Student: A methionine, with small alanines nearby, marks a helical face of this target, a pectinesterase inhibitor domain-containing protein from Panicoideae. The binder is a 93-residue minibinder.

Target: MHRGRCLPVAAVASVCKNTEFPDLCRGSLQKHAGKYDTVDSLTVLEMQVDAFKKQVRATNPAVTPEQRRALNLCKSFYLDAKTTSMPHAISFRDGITIYAAMTMAAQDMQNCDEEFRKAAAKSPVCDLNRSLIEMSENCRAVSNMIPTR

Starting binder: MSLKEKIKKFKKKNLKKNKKDITKEDVEEVREFLGDLLRKREDWTLEEYEIFLEFLEVVIEAFKDNKDAQKFIDLKEIISRKYKRYKKLEESK

Tutor: That is the target's Met104. Every structure and binding outcome here is computed, not measured. Replacements are always in the binder, and the partners they touch belong to the target.

Student: The first candidate is L38F/D43R. Leu38, in helix 2, grazes Ile96, Tyr99 and Ala100, and Asp43, in the following loop, brushes Gln107. Good or bad for binding?

Tutor: Very good, by prediction, and it becomes the current lead. The pose shifts. Phe38 lies against Tyr99, Ala100, Thr103 and Met104, while Arg43 reaches Gln110 and Glu114 and hydrogen-bonds to Asn111. Fuller nonpolar contact and a positive charge near glutamate may both help, but their shares are unknown.

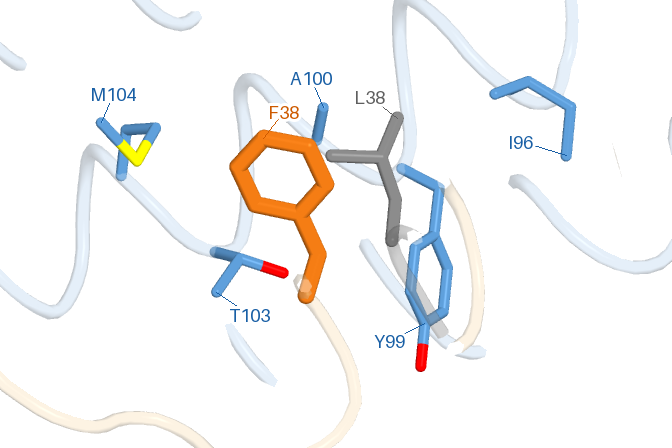
L38F beside the target's Tyr99, Ala100 and Met104, with the old side chain gray, the new orange and target residues blue. Throughout, dashed lines are the polar contacts of just the one model drawn; a bond that most other predictions lack is treated as absent in the text.

Student: In helix 4, Ile78 rests against His88, Ala89 and Phe92, and Tyr86 against Phe77. Is the effect of I78N/Y86A positive, negative or null?

Tutor: Strongly negative in the prediction, with no reliable placement of the binder. Making one hydrophobic contact polar and shortening another plausibly unseats the helix.

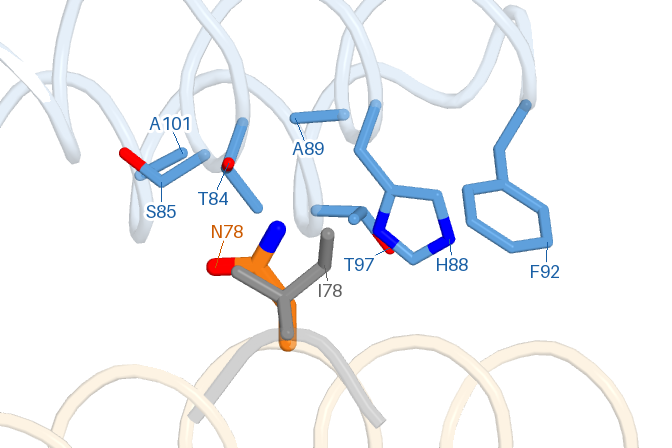
I78N near the target's His88, Ala89 and Phe92.

Student: How does affinity respond to Y86H alone, altering that contact with Phe77?

Tutor: No discernible change is predicted. His86 only skims Asn111, so the tyrosine's contact seems dispensable, which casts suspicion on I78N in the previous pair.

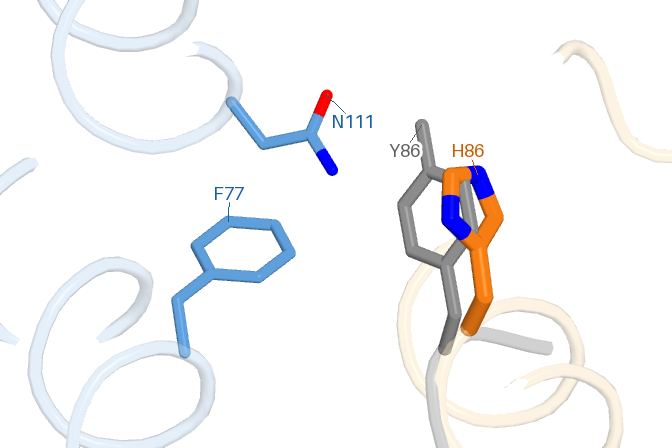
Y86H with the target's Phe77 and Asn111.

Student: In the loop, Arg41 forms a salt bridge with Glu137 and a backbone hydrogen bond with Gln110. Arg43 meets Gln110, Asn111 and Glu114. Is R41N/R43N good or bad?

Tutor: Bad for predicted binding. Asn41 finds no lasting partner, and Asn43 hardly reaches Gln107 and Gln110. Short, neutral side chains probably serve these glutamates poorly.

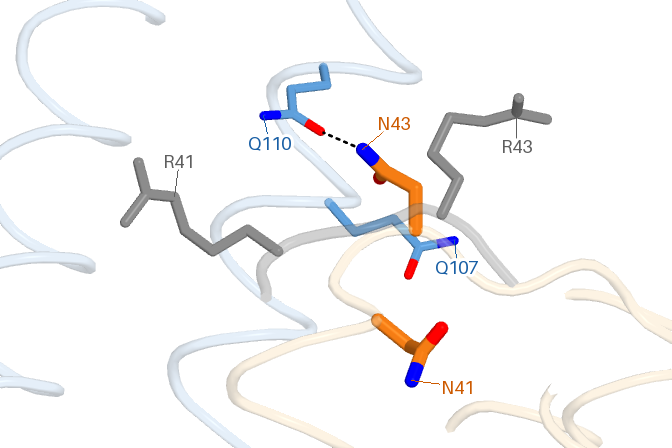
R41N/R43N near the target's Gln107 and Gln110, with the old binder laid onto the new pose.

Student: And R43K, at the arginine that hydrogen-bonds to Asn111: positive, negative or null?

Tutor: Null, as modelled, so Arg43 stays. Lys43 touches Asn111 without that bond, suggesting that a long, positive side chain is enough.

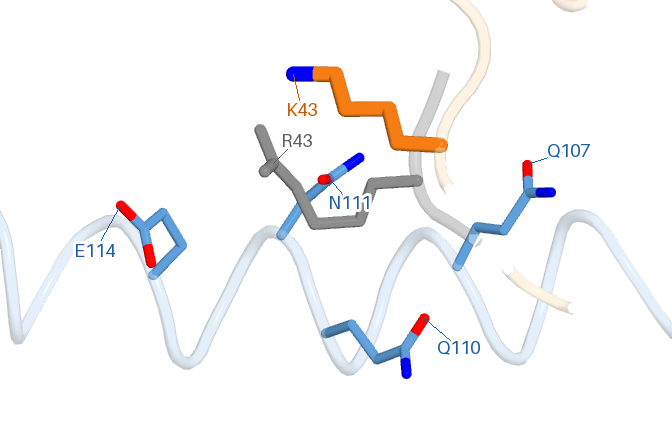
R43K among the target's Gln110, Asn111 and Glu114.

Student: Loop residue Glu42 has a backbone hydrogen bond with Gln107, and Lys71, in helix 4, touches Asp94. What does E42Y/K71D do to affinity?

Tutor: Predicted affinity decreases. Tyr42 keeps the backbone bond. Asp71 gains a salt bridge with Arg149 but brings its negative charge close to Asp94. That repulsion may be the cost, though the tyrosine could contribute.

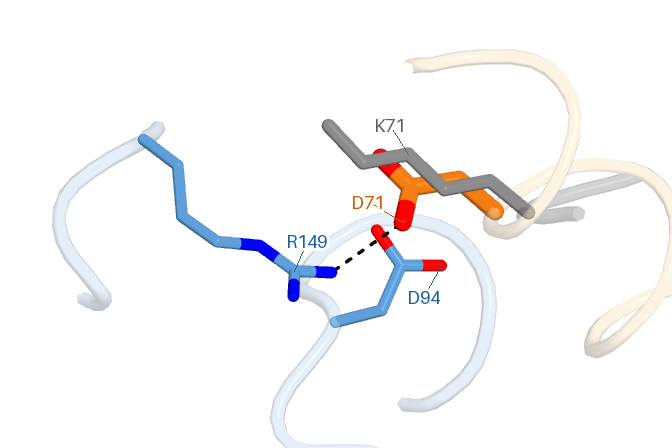
K71D with the target's Asp94 and Arg149.

Student: Arg31, in helix 2, makes a salt bridge with Asp94 and leans on Ile96. Good or bad: R31L?

Tutor: Very bad, the model says. Leu31 keeps Ile96 and adds Thr148, but cannot pair with the aspartate. Nonpolar contact apparently cannot substitute for the charge.

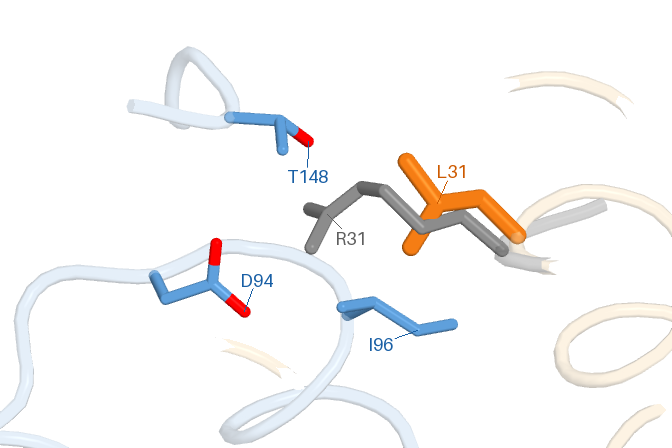
R31L beside the target's Asp94, Ile96 and Thr148.

Student: Ile79, in helix 4, sits against Met104. Is I79F positive, negative or null?

Tutor: Negative, by prediction. Phe79 touches Ala100 as well as Met104, so its contacts don't explain the decline. Perhaps the rigid ring fits less comfortably.

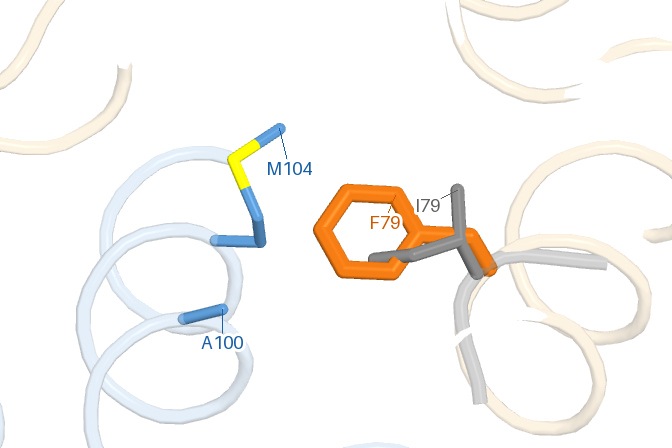
I79F against the target's Ala100 and Met104.

Student: Evaluate R41V/K71Y. Arg41 pairs with Glu137, and Lys71 adjoins Asp94.

Tutor: Predicted affinity falls sharply, and no trustworthy pose emerges. Each replacement removes a positive charge near an acidic target residue, a likely cause, but neither can be blamed individually.

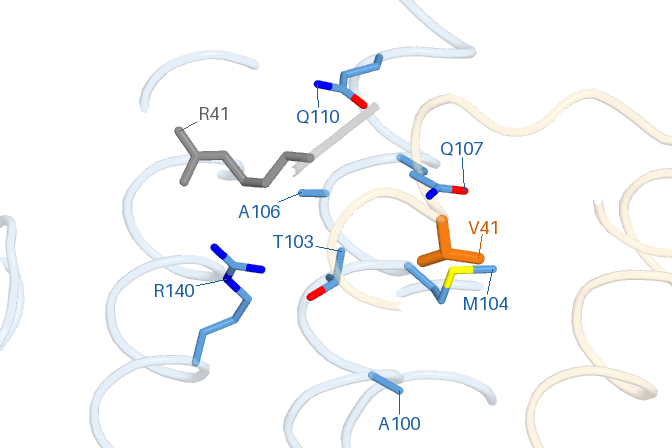
R41V near the target's Gln107, Gln110 and Arg140, with the variant laid onto the earlier design's pose.

Student: Arg85, in helix 4, forms a salt bridge with Asp80. Is R85F good or bad?

Tutor: Good in the prediction, and the current lead now includes it. Phe85 spreads over Ser76, Phe77 and Asp80, and the binder's Tyr86 gains hydrogen bonds to Asp108. Covering this partly aromatic surface seems worth more than the salt bridge.

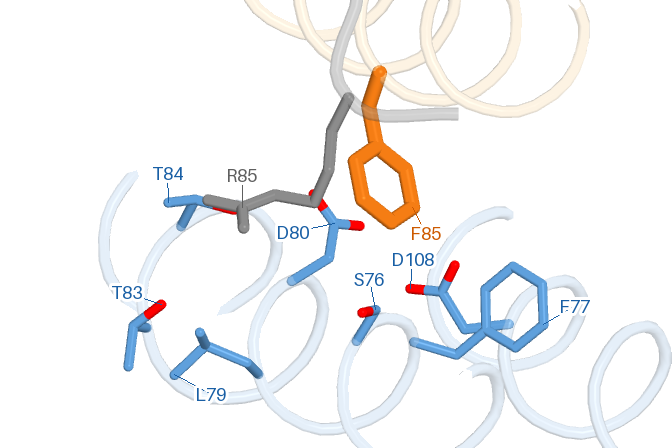
R85F beside the target's Ser76, Phe77 and Asp80.

Student: Arg31 pairs with Asp94, while Arg81, in helix 4, touches Thr84 and His88. Positive, negative or null for R31W/R81N?

Tutor: The computed effect is strongly negative. Trp31 contacts Asp94, Ile96 and Thr148 without a salt bridge, and Asn81 only brushes Thr84. The echo of R31L points to the lost charge at 31, although Asn81 may add to it.

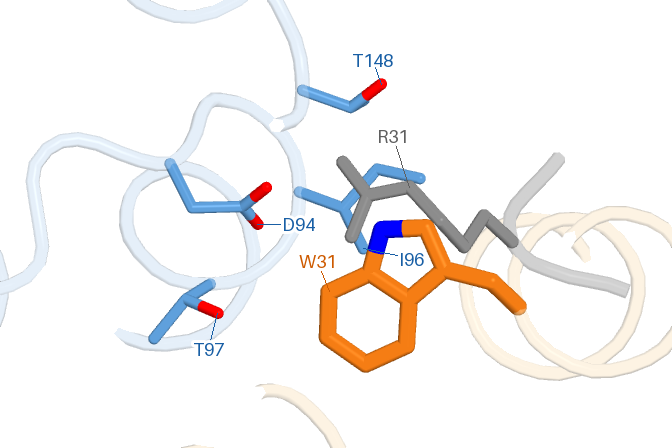
R31W with the target's Asp94, Ile96 and Thr148.

Student: Tyr49, in helix 3, lies against Met104 and hydrogen-bonds to Gln107. How does Y49R affect affinity?

Tutor: Modelled affinity decreases. Arg49 still meets Met104 but loses the hydrogen bond. Tyrosine probably suits this spot by offering the methionine a ring and the glutamine a hydroxyl.

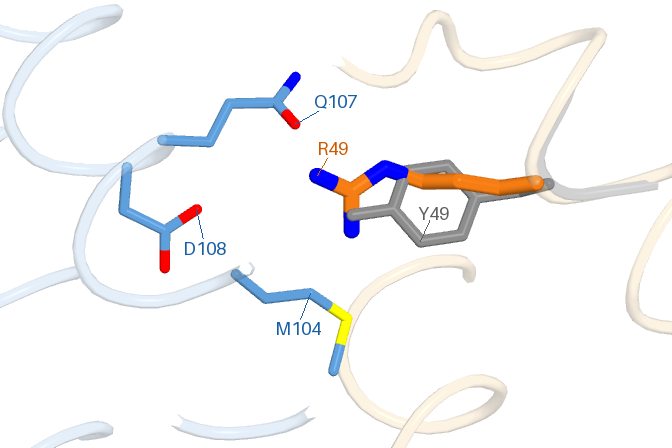
Y49R near the target's Met104, Gln107 and Asp108.

Student: Phe38 covers Tyr99, Ala100, Thr103 and Met104. Good or bad: F38E?

Tutor: Very bad for predicted binding. Glu38 keeps only Ala100, and nearby backbone hydrogen bonds to Arg140 and Gln110 disappear. A carboxylate presumably pays heavily for giving up water on this largely nonpolar patch.

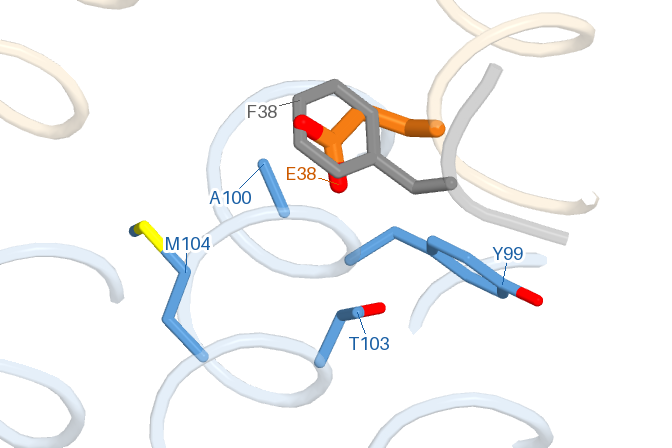
F38E facing the target's Tyr99, Ala100, Thr103 and Met104.

Student: In the loop, Arg41 and Trp44 have backbone hydrogen bonds with Gln110 and Gln107, respectively. Is R41N/W44P positive, negative or null?

Tutor: Negative, according to the model. Asn41 has no stable contact, and Pro44 just grazes Gln107. Proline restricts the backbone and lacks an amide hydrogen, so it may disturb the loop, but losing the arginine could matter too.

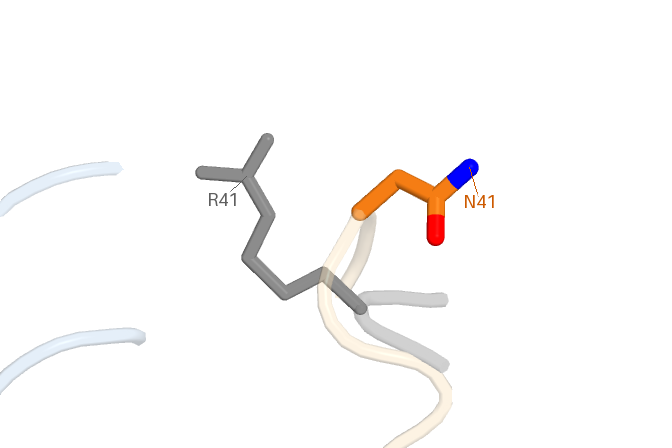
R41N, with the old binder laid onto the new pose and no target residue close enough to draw.

Student: Tyr86 now hydrogen-bonds to Asp108 and Asn111 besides touching Phe77. What does Y86L do to affinity?

Tutor: Nothing discernible is predicted, and Tyr86 stays. Leu86 makes only glancing contact with Phe77 and Asn111, so those hydrogen bonds appear to add little, perhaps because water can replace them.

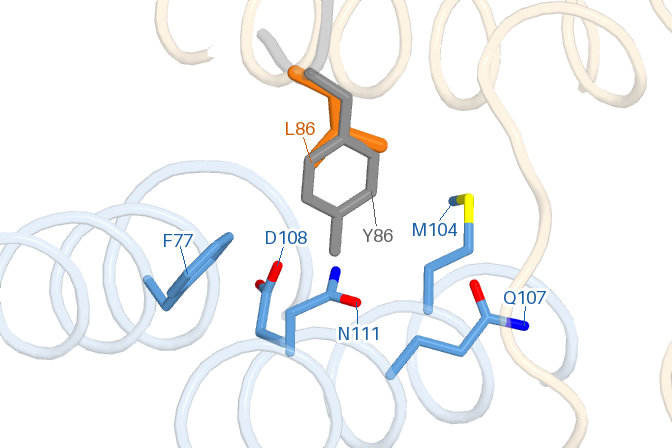
Y86L near the target's Phe77, Asp108 and Asn111.

Student: In helix 4, Asp74 touches Phe92, and Leu89 touches Phe77. Is D74Y/L89I good or bad?

Tutor: Good, by prediction, and both join the current lead. Tyr74 meets Phe92 and Thr97, while Ile89 contacts Leu73 and Phe77. Better coverage of these separate hydrophobic patches is plausible, though the credit cannot be divided.

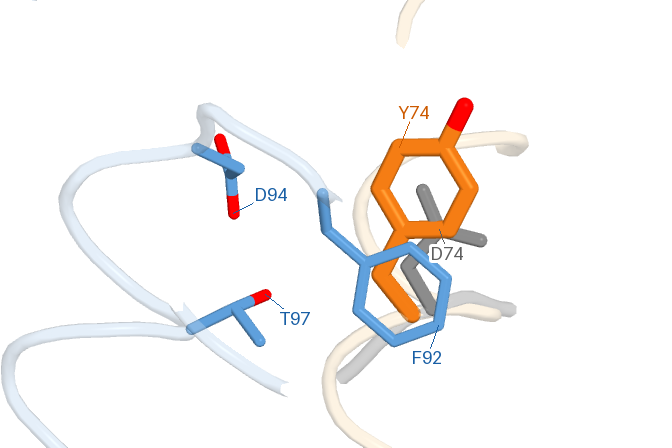
D74Y with the target's Phe92, Asp94 and Thr97.

Student: Phe38 rests on Tyr99, Ala100 and Thr103, and the binder's Glu77, in helix 4, on His88 and Phe92. Positive, negative or null for F38L/E77M?

Tutor: Null in the prediction, so neither is kept. Leu38 contacts Ile96, Tyr99 and Ala100, and Met77 retains Phe92. Unless the replacements offset each other, position 38 needs a hydrophobic side chain but not necessarily a ring.

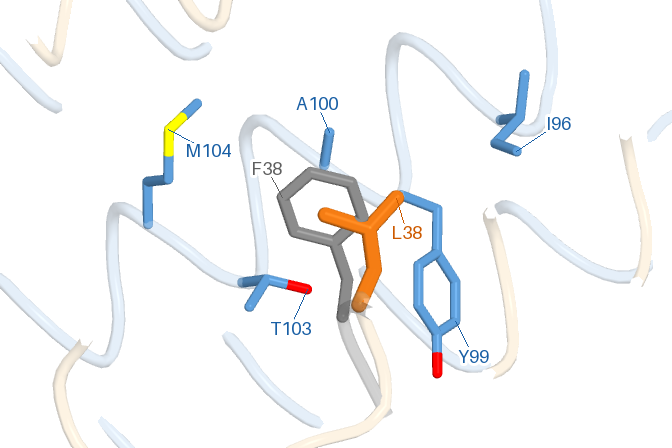
F38L beside the target's Ile96, Tyr99 and Ala100.

Student: Evaluate Y74R/I78R. Tyr74 touches Phe92 and Thr97, and Ile78 nestles among His88, Ala89, Phe92, Thr97 and Ala101.

Tutor: Predicted affinity drops steeply. Both arginines touch Phe92, and Arg78 hydrogen-bonds to His88, but their positions lose contact with Thr97 and the alanines. Long, charged side chains probably fit this nonpolar hollow badly.

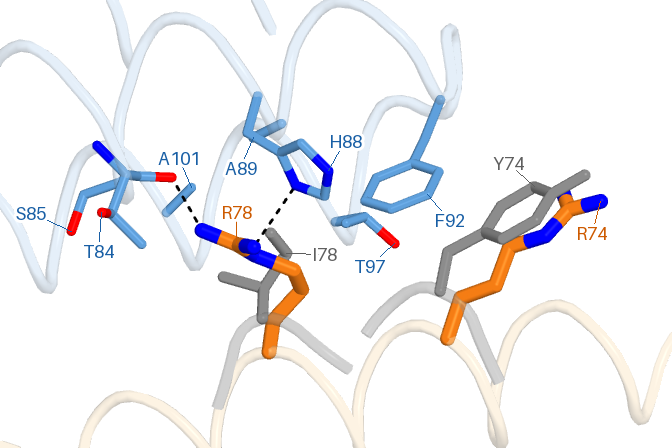
Y74R/I78R near the target's His88, Phe92 and Thr97.

Student: Which design comes out best overall?

Tutor: The one carrying L38F/D43R/D74Y/R85F/L89I. It is predicted to bind far better than the start, with a confidently modelled interface.

Final binder: MSLKEKIKKFKKKNLKKNKKDITKEDVEEVREFLGDLFRKRERWTLEEYEIFLEFLEVVIEAFKDNKDAQKFIYLKEIISRKYKFYKKIEESK

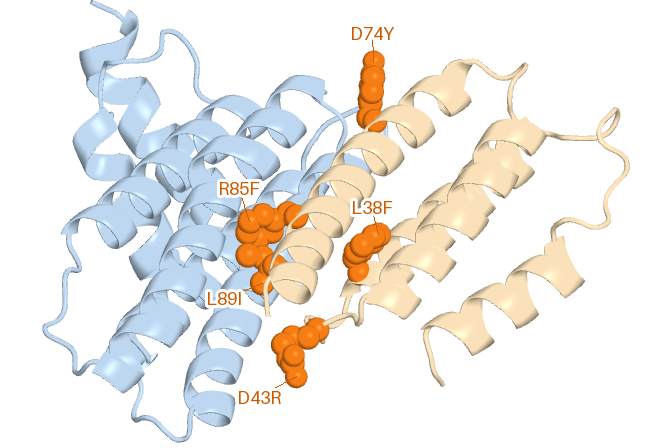
The final complex, target pale blue and binder pale orange, with side chains that differ from the start as orange spheres.

Student: What does this target want from a binder?

Tutor: The predictions favor a hydrophobic center. That means phenylalanine or perhaps leucine at binder position 38 against Tyr99 and Ala100, Ile78 beside Phe92, and Ile79 and Tyr49 against Met104. Phe85 extends the coverage to the target's Phe77, and Tyr74 and Ile89 are favored as a pair.

Around that center, they favor positive charge: Arg41 toward Glu137, arginine or lysine at 43 toward Glu114, and Arg31 and probably Lys71 near Asp94, although Arg31's salt bridge is not evident in the final model. Position 86 tolerates histidine or leucine.

They argue against charge at 38 or 49, polar or charged side chains at 78, phenylalanine at 79, and stripping the positive charges that face the target's acidic residues.